# Reading an antibody interface on CymR, swap by swap

Our target is CymR, a helix-turn-helix transcriptional regulator from Planctomycetia, or possibly one domain of it. The site we are looking at spans helices, strands and loops, mixing nonpolar patches with charged side chains.

Here is the target: MTVSAKTEYACIAMIQLAARYESGQPARLREIVEAQGIPQPFLVQIMAQLKAAGLVLTSRGAAGGYRLAYAPDRISLADIFQVIEGSGDQTESNLQKPTPATEALCGVWGQICQARTKILEEVTLANLAARVAEQPDEMFYI

And here is our starting antibody Fv: VH: QITLKESGPTLVKPTQTLTLTCTFSGFSKSPVVVEESWIRQPPGKALEWLASISKNDVKSYNPSLKSRLTVTKDTSKNQVVLTMTNMDPVDTATYYCARQRRLSLKYWGQGTLVTVSS VL: DIQMTQSPSSLSTSVGDRVTITCRASQDIFDALAWYQQKPGKAPKLLIYDVTTLQSGVASRFSGSGSGTDFTFTISSLQPEDVATYFCQQNFFGIVTFGQGTKLEIK

Computed backbone of the complex, before any changes:
């Protein structure tokens, strides 16, 4: 299964906001663009969607920017996927009329969808931010 | 038509433990980030938030009361349970459960008055 | 803890008047601000969330504004059914705090 570029960028931006959540410091759009290399037009759209869904807060002015609306341990990857990709419908056949083969295969697609959903619900921004913080800082000293 | 209803004792003696149950129904769609919360209001006084629990079982508590509070949930019964230890007459209040969405308390139960007296 | 200071504590005015209630947060709470109406013996009712967004089914005479630390709730033309206590609520960092309330009465 593939993850869209927009969804990937949204997750990366949200991980960066999670990493600074405890400090209370907002991140400016430019900071996220520069740190992560996300194309600015995508990031503008992503942040607007996340704000509209209530996952980020905004503040204006010189000290303004974006921050998470909730603590990182309350936001799952499933929440972000739902905002950017929407709630998935049940898997459906491309054929106009179902057959026993179609029904058997769609049953398997349903199991895969359920397994994907479980993983996305179990992984939080806190989990991912912690893994980012565990990476060695000395990799470029060699 | 989302409904929440508080249940539990209406009279508790000092030092006893209060246990309140919130039963909720009517939610047909899962919104992004939802929490169940407990709030109390002493007669004629301001609202005081007690605790919240997320669908991911992440709990938060009013720091001034944290040592006395426990919130748990039972998703099979659509219930959230608040336990508050060492009750005192100053804890006499109407206790509400509510569902938090968008950092605000959109759905409220009718409340239950709990009186703490000998 | 973030303190919410609400003013005035009570207000008495006439039907048709413009009503303004303010809340001040002890620190920047971004957009994490809601307004509630509570009538005697009833549970609070959410009127406004995210500072300015009206909850579904709420009359358009209610509005909210502000940002950061200073927030304002307005009733453009007071109606008799608006007699209630009004209060703000912040939810920044997952700790919820309410304003003290403003009791609104009609002269």
């Amino acid at each position: 299964m593939t993850v869209s570029a927009k969804t990937e960028y949204a997750c990366i931006a949200m991980i960066q906001l999670a990493a600074r959540y405890e400090s209370g410091q907002p991140a400016r759009l430019r900071e996220i663009v520069e740190a992560q290399g996300i194309p600015q037009p995508f990031l503008v759209q992503i942040m607007a969607q996340l704000k509209a869904a209530g996952l980020v807060l905004t503040s204006r002015g010189a000290a303004g920017g974006y921050r998470l609306a909730y603590a990182p341990d309350r936001i799952s990857l499933a929440d972000i996927f739902q905002v950017i990709e929407g709630s998935g419908d049940q898997t459906e056949s491309n054929l106009q009329k179902p057959t026993p083969a179609t029904e058997a295969l769609c049953g398997v697609w349903g199991q895969i969808c359920q397994a994907r959903t479980k993983i996305l619900e179990e992984v939080t921004l806190a989990n991912l931010a912690a893994r980012v913080a565990e990476q060695p800082d000395e990799m470029f000293y060699i | 038509q989302i409904t929440l209803k508080e249940s539990g004792p209406t009279l508790v003696k000092p030092t006893q433990t209060l246990t309140l149950t919130c039963t909720f129904s009517g939610f047909s769609k899962s919104p992004v980030v939802v929490e169940e919360s407990w709030i109390r209001q002493p007669p004629g006084k301001a609202l005081e938030w007690l605790a919240s629990i997320s669908k991911n079982d992440v709990k938060s508590y009013n720091p001034s009361l944290k040592s006395r509070l426990t919130v748990t949930k039972d998703t099979s019964k659509n219930q959230v349970v608040l336990t508050m230890t060492n009750m005192d007459p100053v804890d006499t209040a109407t206790y509400y459960c509510a569902r938090q969405r968008r950092l605000s308390l959109k759905y409220w139960g009718q409340g239950t008055l709990v009186t703490v007296s000998s | 803890d973030i303190q919410m200071t609400q003013s005035p504590s009570s207000l008495s005015t006439s039907v048709g008047d413009r009503v303004t209630i303010t809340c001040r947060a002890s620190q920047d709470i971004f957009d994490a601000l809601a307004w509630y109406q509570q009538k005697p013996g009833k549970a609070p009712k959410l009127l406004i969330y995210d500072v300015t967004t009206l909850q579904s089914g709420v009359a358009s005479r209610f509005s909210g504004s502000g940002s950061g630390t200073d927030f304002t709730f307005t009733i453009s033309s007071l109606q008799p059914e608006d007699v209630a206590t009004y209060f703000c609520q912040q939810n920044f960092f997952g700790i919820v705090t309410f304003g003290q309330g403003t009791k609104l009465e009609i002269k």

All structures and binding outcomes here are computed, and none has been tested experimentally. Numbering runs sequentially along each chain. Binder residues are marked heavy or light; all others are the target's.

## 1. Light F30A, D31Q and F92W

Light Phe30 rests on Pro26, Leu57 through Ser59, and Arg67. Light Asp31 pairs with Lys51, and light Phe92 meets Leu57 and Arg67. For these swaps, the model expects binding to fall sharply. No reliable pose emerges; losing both nonpolar surface and a salt bridge may be responsible.

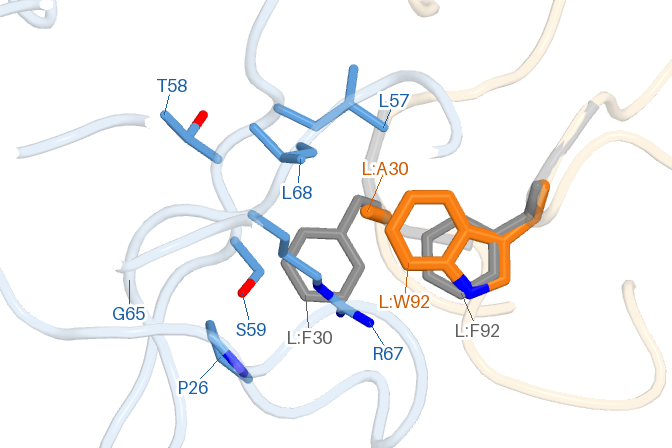
Light F30A and F92W near Leu57 and Arg67, with old side chains gray, new ones orange and target residues blue. Each close-up shows one of several predicted models, with close polar atoms joined by dashes; the text counts only contacts that most of the models share.

## 2. Heavy V58A, light F92L and F93R

Heavy Val58 touches Asp73 and Arg74, while both light phenylalanines lean on Arg67. This variant roughly keeps its predicted affinity. Heavy Ala58 retains its partners, light Leu92 only grazes the target, and light Arg93 brings a like charge near Arg67. The contacts don't explain this tolerance.

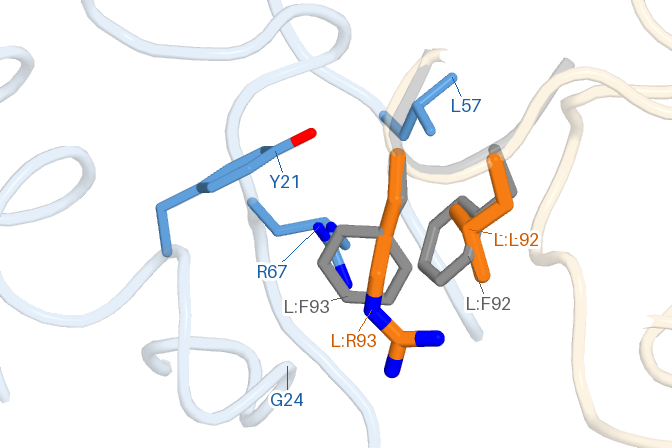
Light F93R and F92L beside Tyr21, Leu57 and Arg67.

## 3. Light F30Y, A32L and F93Y

Light Phe30 covers Leu57, light Ala32 brushes it, and light Phe93 meets Tyr21 and Arg67. Introduce these swaps and you get a steep decline in predicted binding. Without a dependable pose, we cannot tell whether the added hydroxyls or the bulkier leucine are responsible.

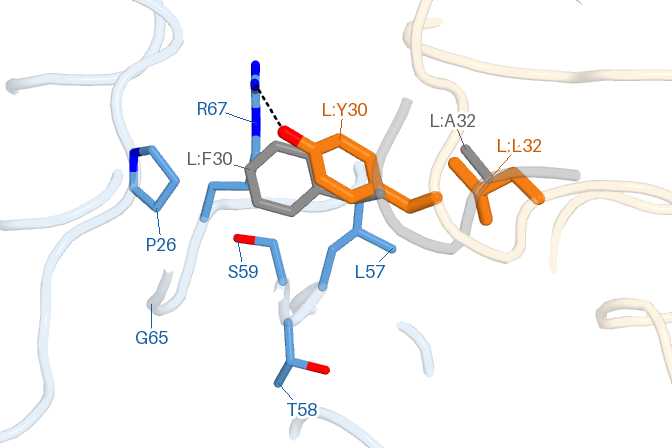
Light F30Y and A32L near Pro26, Leu57 and Arg67.

## 4. Heavy V32I and N56R, light I29D

Heavy Val32 sits against Leu55, Asp79, Gln82 and Val83; heavy Asn56 and light Ile29 make only glancing contact. The modeled complex suggests these swaps leave binding about unchanged. Heavy Arg56 reaches Arg74, Thr124 and the Glu121 backbone, but light Asp31 loses its salt bridge, so gains and losses may cancel.

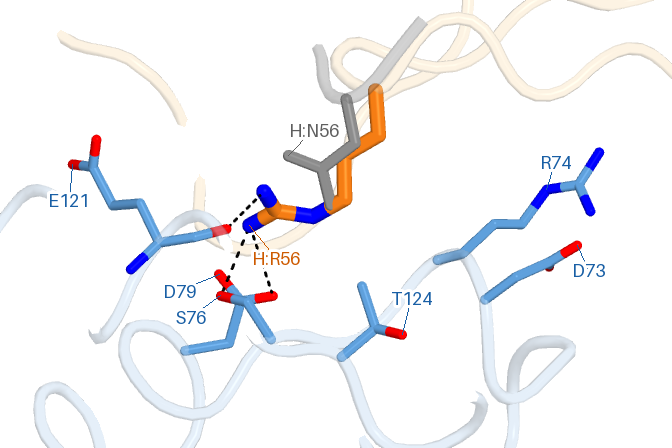
Heavy N56R near Arg74, Glu121 and Thr124.

## 5. Heavy L103P, light A32S

Heavy Leu103 contacts Leu57, Ala69 and Tyr70, its backbone hydrogen-bonding to that tyrosine. Light Ala32 skims Leu57. Taken together, the swaps appear to strongly disfavor binding in the model. The pose is uncertain, but proline has no amide hydrogen and could disrupt that backbone bond.

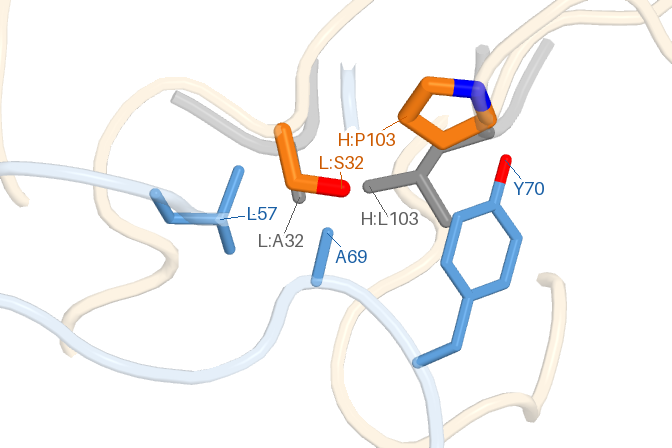
Heavy L103P and light A32S with Leu57, Ala69 and Tyr70.

## 6. Light F30W and F93S

These two rings share Arg67, with light Phe30 also covering Pro26 and Leu57 through Ser59. For this pair, the model expects binding to rise, and it replaces the start as the current lead. Light Trp30 extends to Gly65 and Tyr66, while light Ser93 makes no lasting contact. The broader ring may outweigh that loss.

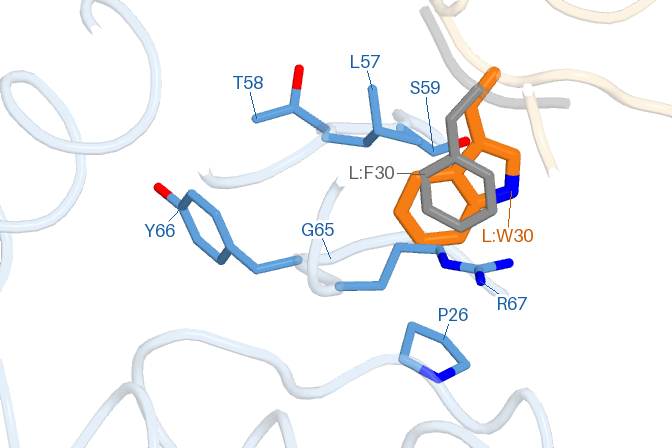
Light F30W among Pro26, Leu57, Gly65, Tyr66 and Arg67.

## 7. Heavy S30G and N56T, light A32K

Heavy Ser30 grazes Gln82, heavy Asn56 skims the surface around Asp73, and light Ala32 now presses on Leu57. This variant loses substantial predicted affinity. Heavy Thr56 bonds to the Asp73 backbone, but heavy Val33 releases Asp79 and heavy Leu103 releases Leu57. Light Lys32 still touches Leu57, perhaps a poor neighbor for a polar side chain.

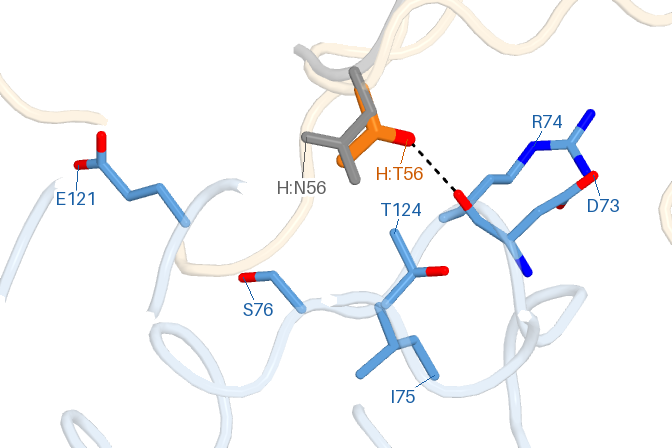
Heavy N56T near Asp73 and Arg74.

## 8. Heavy R102K and L103I

Heavy Arg102 hydrogen-bonds to the Ala52 backbone, and heavy Leu103 touches Leu57, Ala69 and Tyr70. Make both swaps and you get better predicted binding, so both join the current lead. Heavy Lys102 keeps the bond and adds Ala53 and Gly54, while heavy Ile103 gives up Leu57. The pair may seat the loop more snugly.

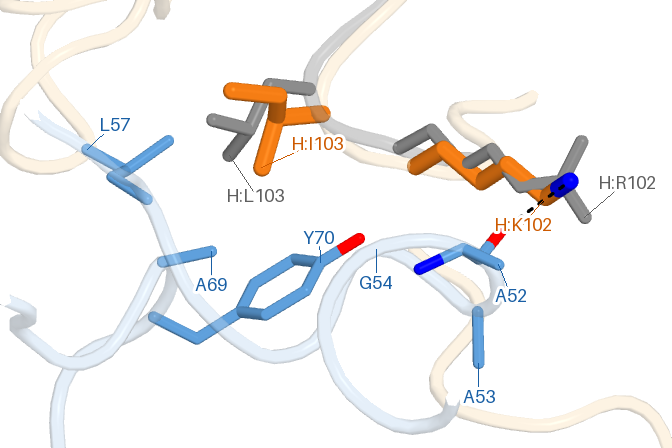
Heavy R102K and L103I with Ala52, Gly54 and Tyr70.

## 9. Heavy K102V, light F92I

Heavy Lys102 lies along Ala52 through Gly54, and light Phe92 spans Leu57 and Arg67. The modeled complex suggests these swaps loosen binding greatly. Heavy Val102 loses Ala52 and Ala53, light Ile92 loses Leu57, and heavy Ile103 drops its Tyr70 bond. The shorter, branched side chains probably lack the reach.

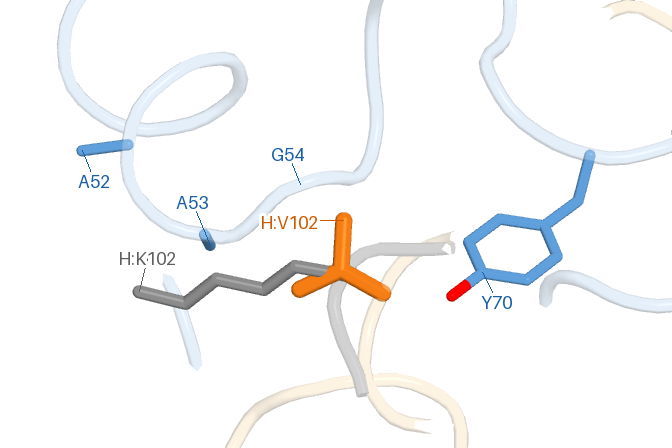
Heavy K102V beside Ala52, Ala53, Gly54 and Tyr70.

## 10. Heavy S54W and K59Y

Heavy Ser54 and heavy Lys59 both sit at the fringe of Arg74. Together, the swaps appear to weigh heavily against modeled binding. No convincing pose results. Large rings might disturb the salt bridge between heavy Glu35 and Arg74.

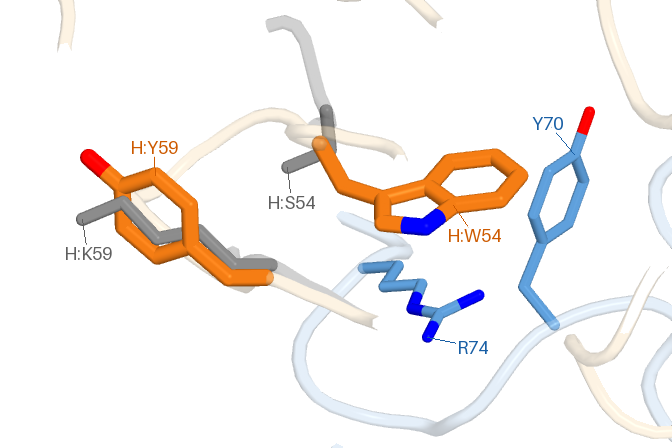
Heavy S54W and K59Y near Tyr70 and Arg74.

## 11. Light W30L, D50F and S93M

Light Trp30 spreads from Pro26 to Arg67, light Asp50 forms a salt bridge with Lys51, and light Ser93 hardly reaches Tyr21. Here the model expects binding to rise, and all three swaps enter the current lead. Light Leu30 covers less, but light Phe50 lies against Lys51, Gly54 and Leu57, and light Met93 engages Tyr21 and Arg67. Added packing plausibly repays the lost charge pair.

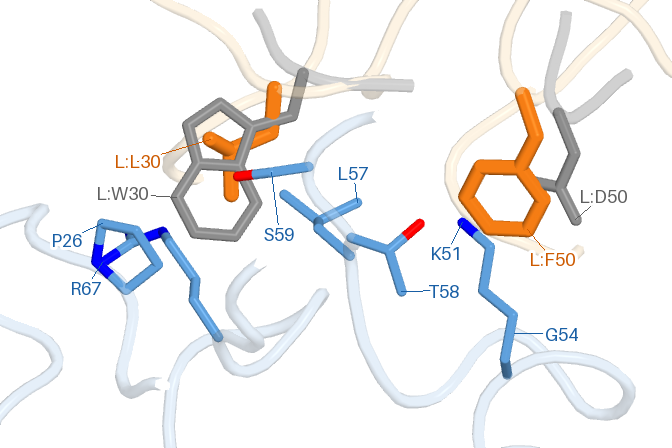
Light W30L and D50F with Pro26, Lys51, Gly54 and Leu57.

## 12. Heavy K102R, light L30W

Heavy Lys102 bonds to Ala52 and Tyr70; light Leu30 touches Pro26, Leu57, Thr58 and Arg67. This variant keeps about the same predicted affinity, and the current lead stays. Light Trp30 covers more, but backbone bonds from heavy Arg102 to Tyr70 and light Asp31 to Thr58 disappear, possibly an even trade.

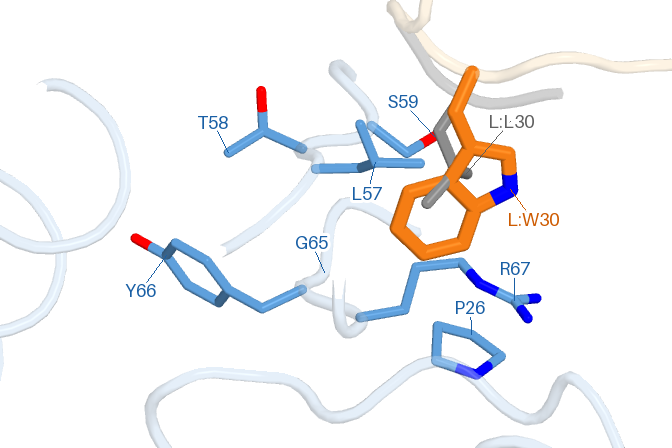
Light L30W near Pro26, Thr58, Tyr66 and Arg67.

## 13. Heavy K102R, light A32S and F50D

Heavy Lys102 lies on Ala53 and Gly54, while light Ala32 and light Phe50 share Leu57. Introduce these swaps and predicted binding drops steeply. Heavy Arg102 loses Ala53, light Ser32 keeps Leu57, and light Asp50 trades packing for a Lys51 salt bridge. Since step 12 tolerates the arginine, suspicion falls on added polarity around Leu57.

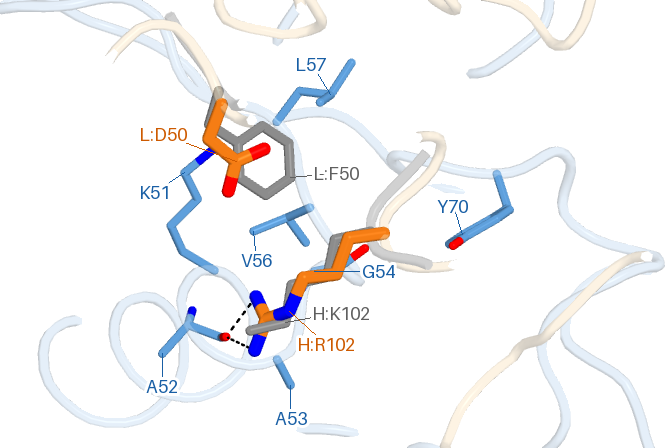
Heavy K102R and light F50D with Lys51, Gly54 and Leu57.

## 14. Heavy V32Y, light M93P

Heavy Val32 nestles among Leu55, Asp79, Gln82 and Val83; light Met93 meets Tyr21 and Arg67. The modeled complex suggests looser binding than the current lead. Heavy Tyr32 shifts to Ala53, perhaps too large for its old spot, and light Pro93 loses Arg67.

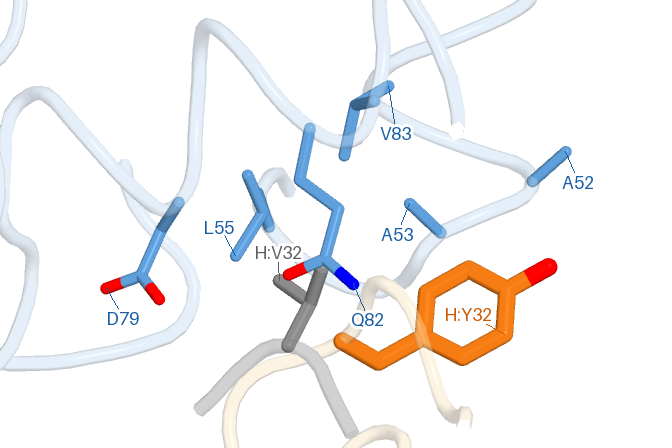
Heavy V32Y near Ala53, Leu55, Gln82 and Val83.

## 15. Light D31L and G94V

Light Asp31 pairs with Lys51 and hydrogen-bonds to Thr58, while light Gly94 brushes Tyr21. Taken together, these swaps appear strongly unfavorable for computed binding. No trustworthy pose remains. Leucine cannot replace the carboxylate's bonds, and valine may strain the loop.

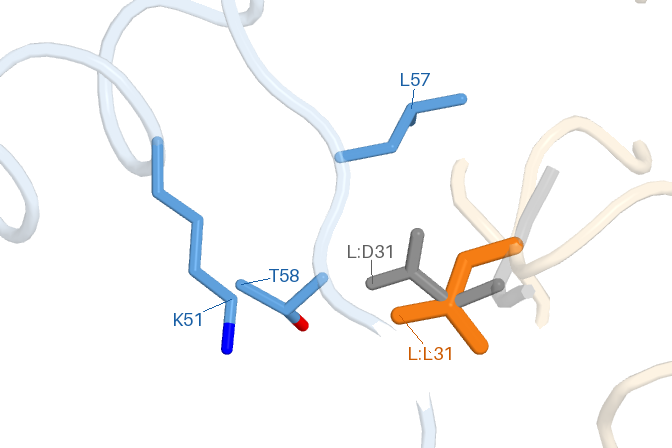
Light D31L beside Lys51, Leu57 and Thr58.

## What this target wants

The best design comes from step 11 and is predicted to bind far better than the start. It carries heavy R102K and L103I, plus light F30L, D50F and F93M.

Here is its sequence: VH: QITLKESGPTLVKPTQTLTLTCTFSGFSKSPVVVEESWIRQPPGKALEWLASISKNDVKSYNPSLKSRLTVTKDTSKNQVVLTMTNMDPVDTATYYCARQRKISLKYWGQGTLVTVSS VL: DIQMTQSPSSLSTSVGDRVTITCRASQDILDALAWYQQKPGKAPKLLIYFVTTLQSGVASRFSGSGSGTDFTFTISSLQPEDVATYFCQQNFMGIVTFGQGTKLEIK

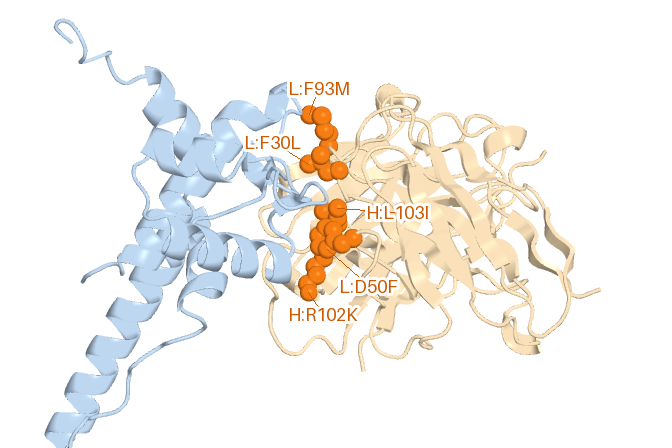
The final complex, with the target pale blue, the binder pale orange and side chains that differ from the start as orange spheres.

So what should we take away? Every step combines swaps, so lessons about single positions are inferences. The predictions favor nonpolar cover around Leu57 and Arg67: leucine or tryptophan at light 30, alanine at light 32, and phenylalanine at light 50 and 92. Light 93 seems more forgiving.

They also favor a compact aliphatic residue at heavy 32, lysine or arginine at heavy 102 to reach Ala52, and heavy Ile103 against Tyr70. Charge pairs complete the interface: light Asp31 with Lys51, heavy Glu35 with Arg74, and heavy Lys55 with Asp79.

Finally, the predictions argue against replacing light Asp31 or light Ala32, putting proline at heavy 103, or adding large rings at heavy 32 or beside Arg74.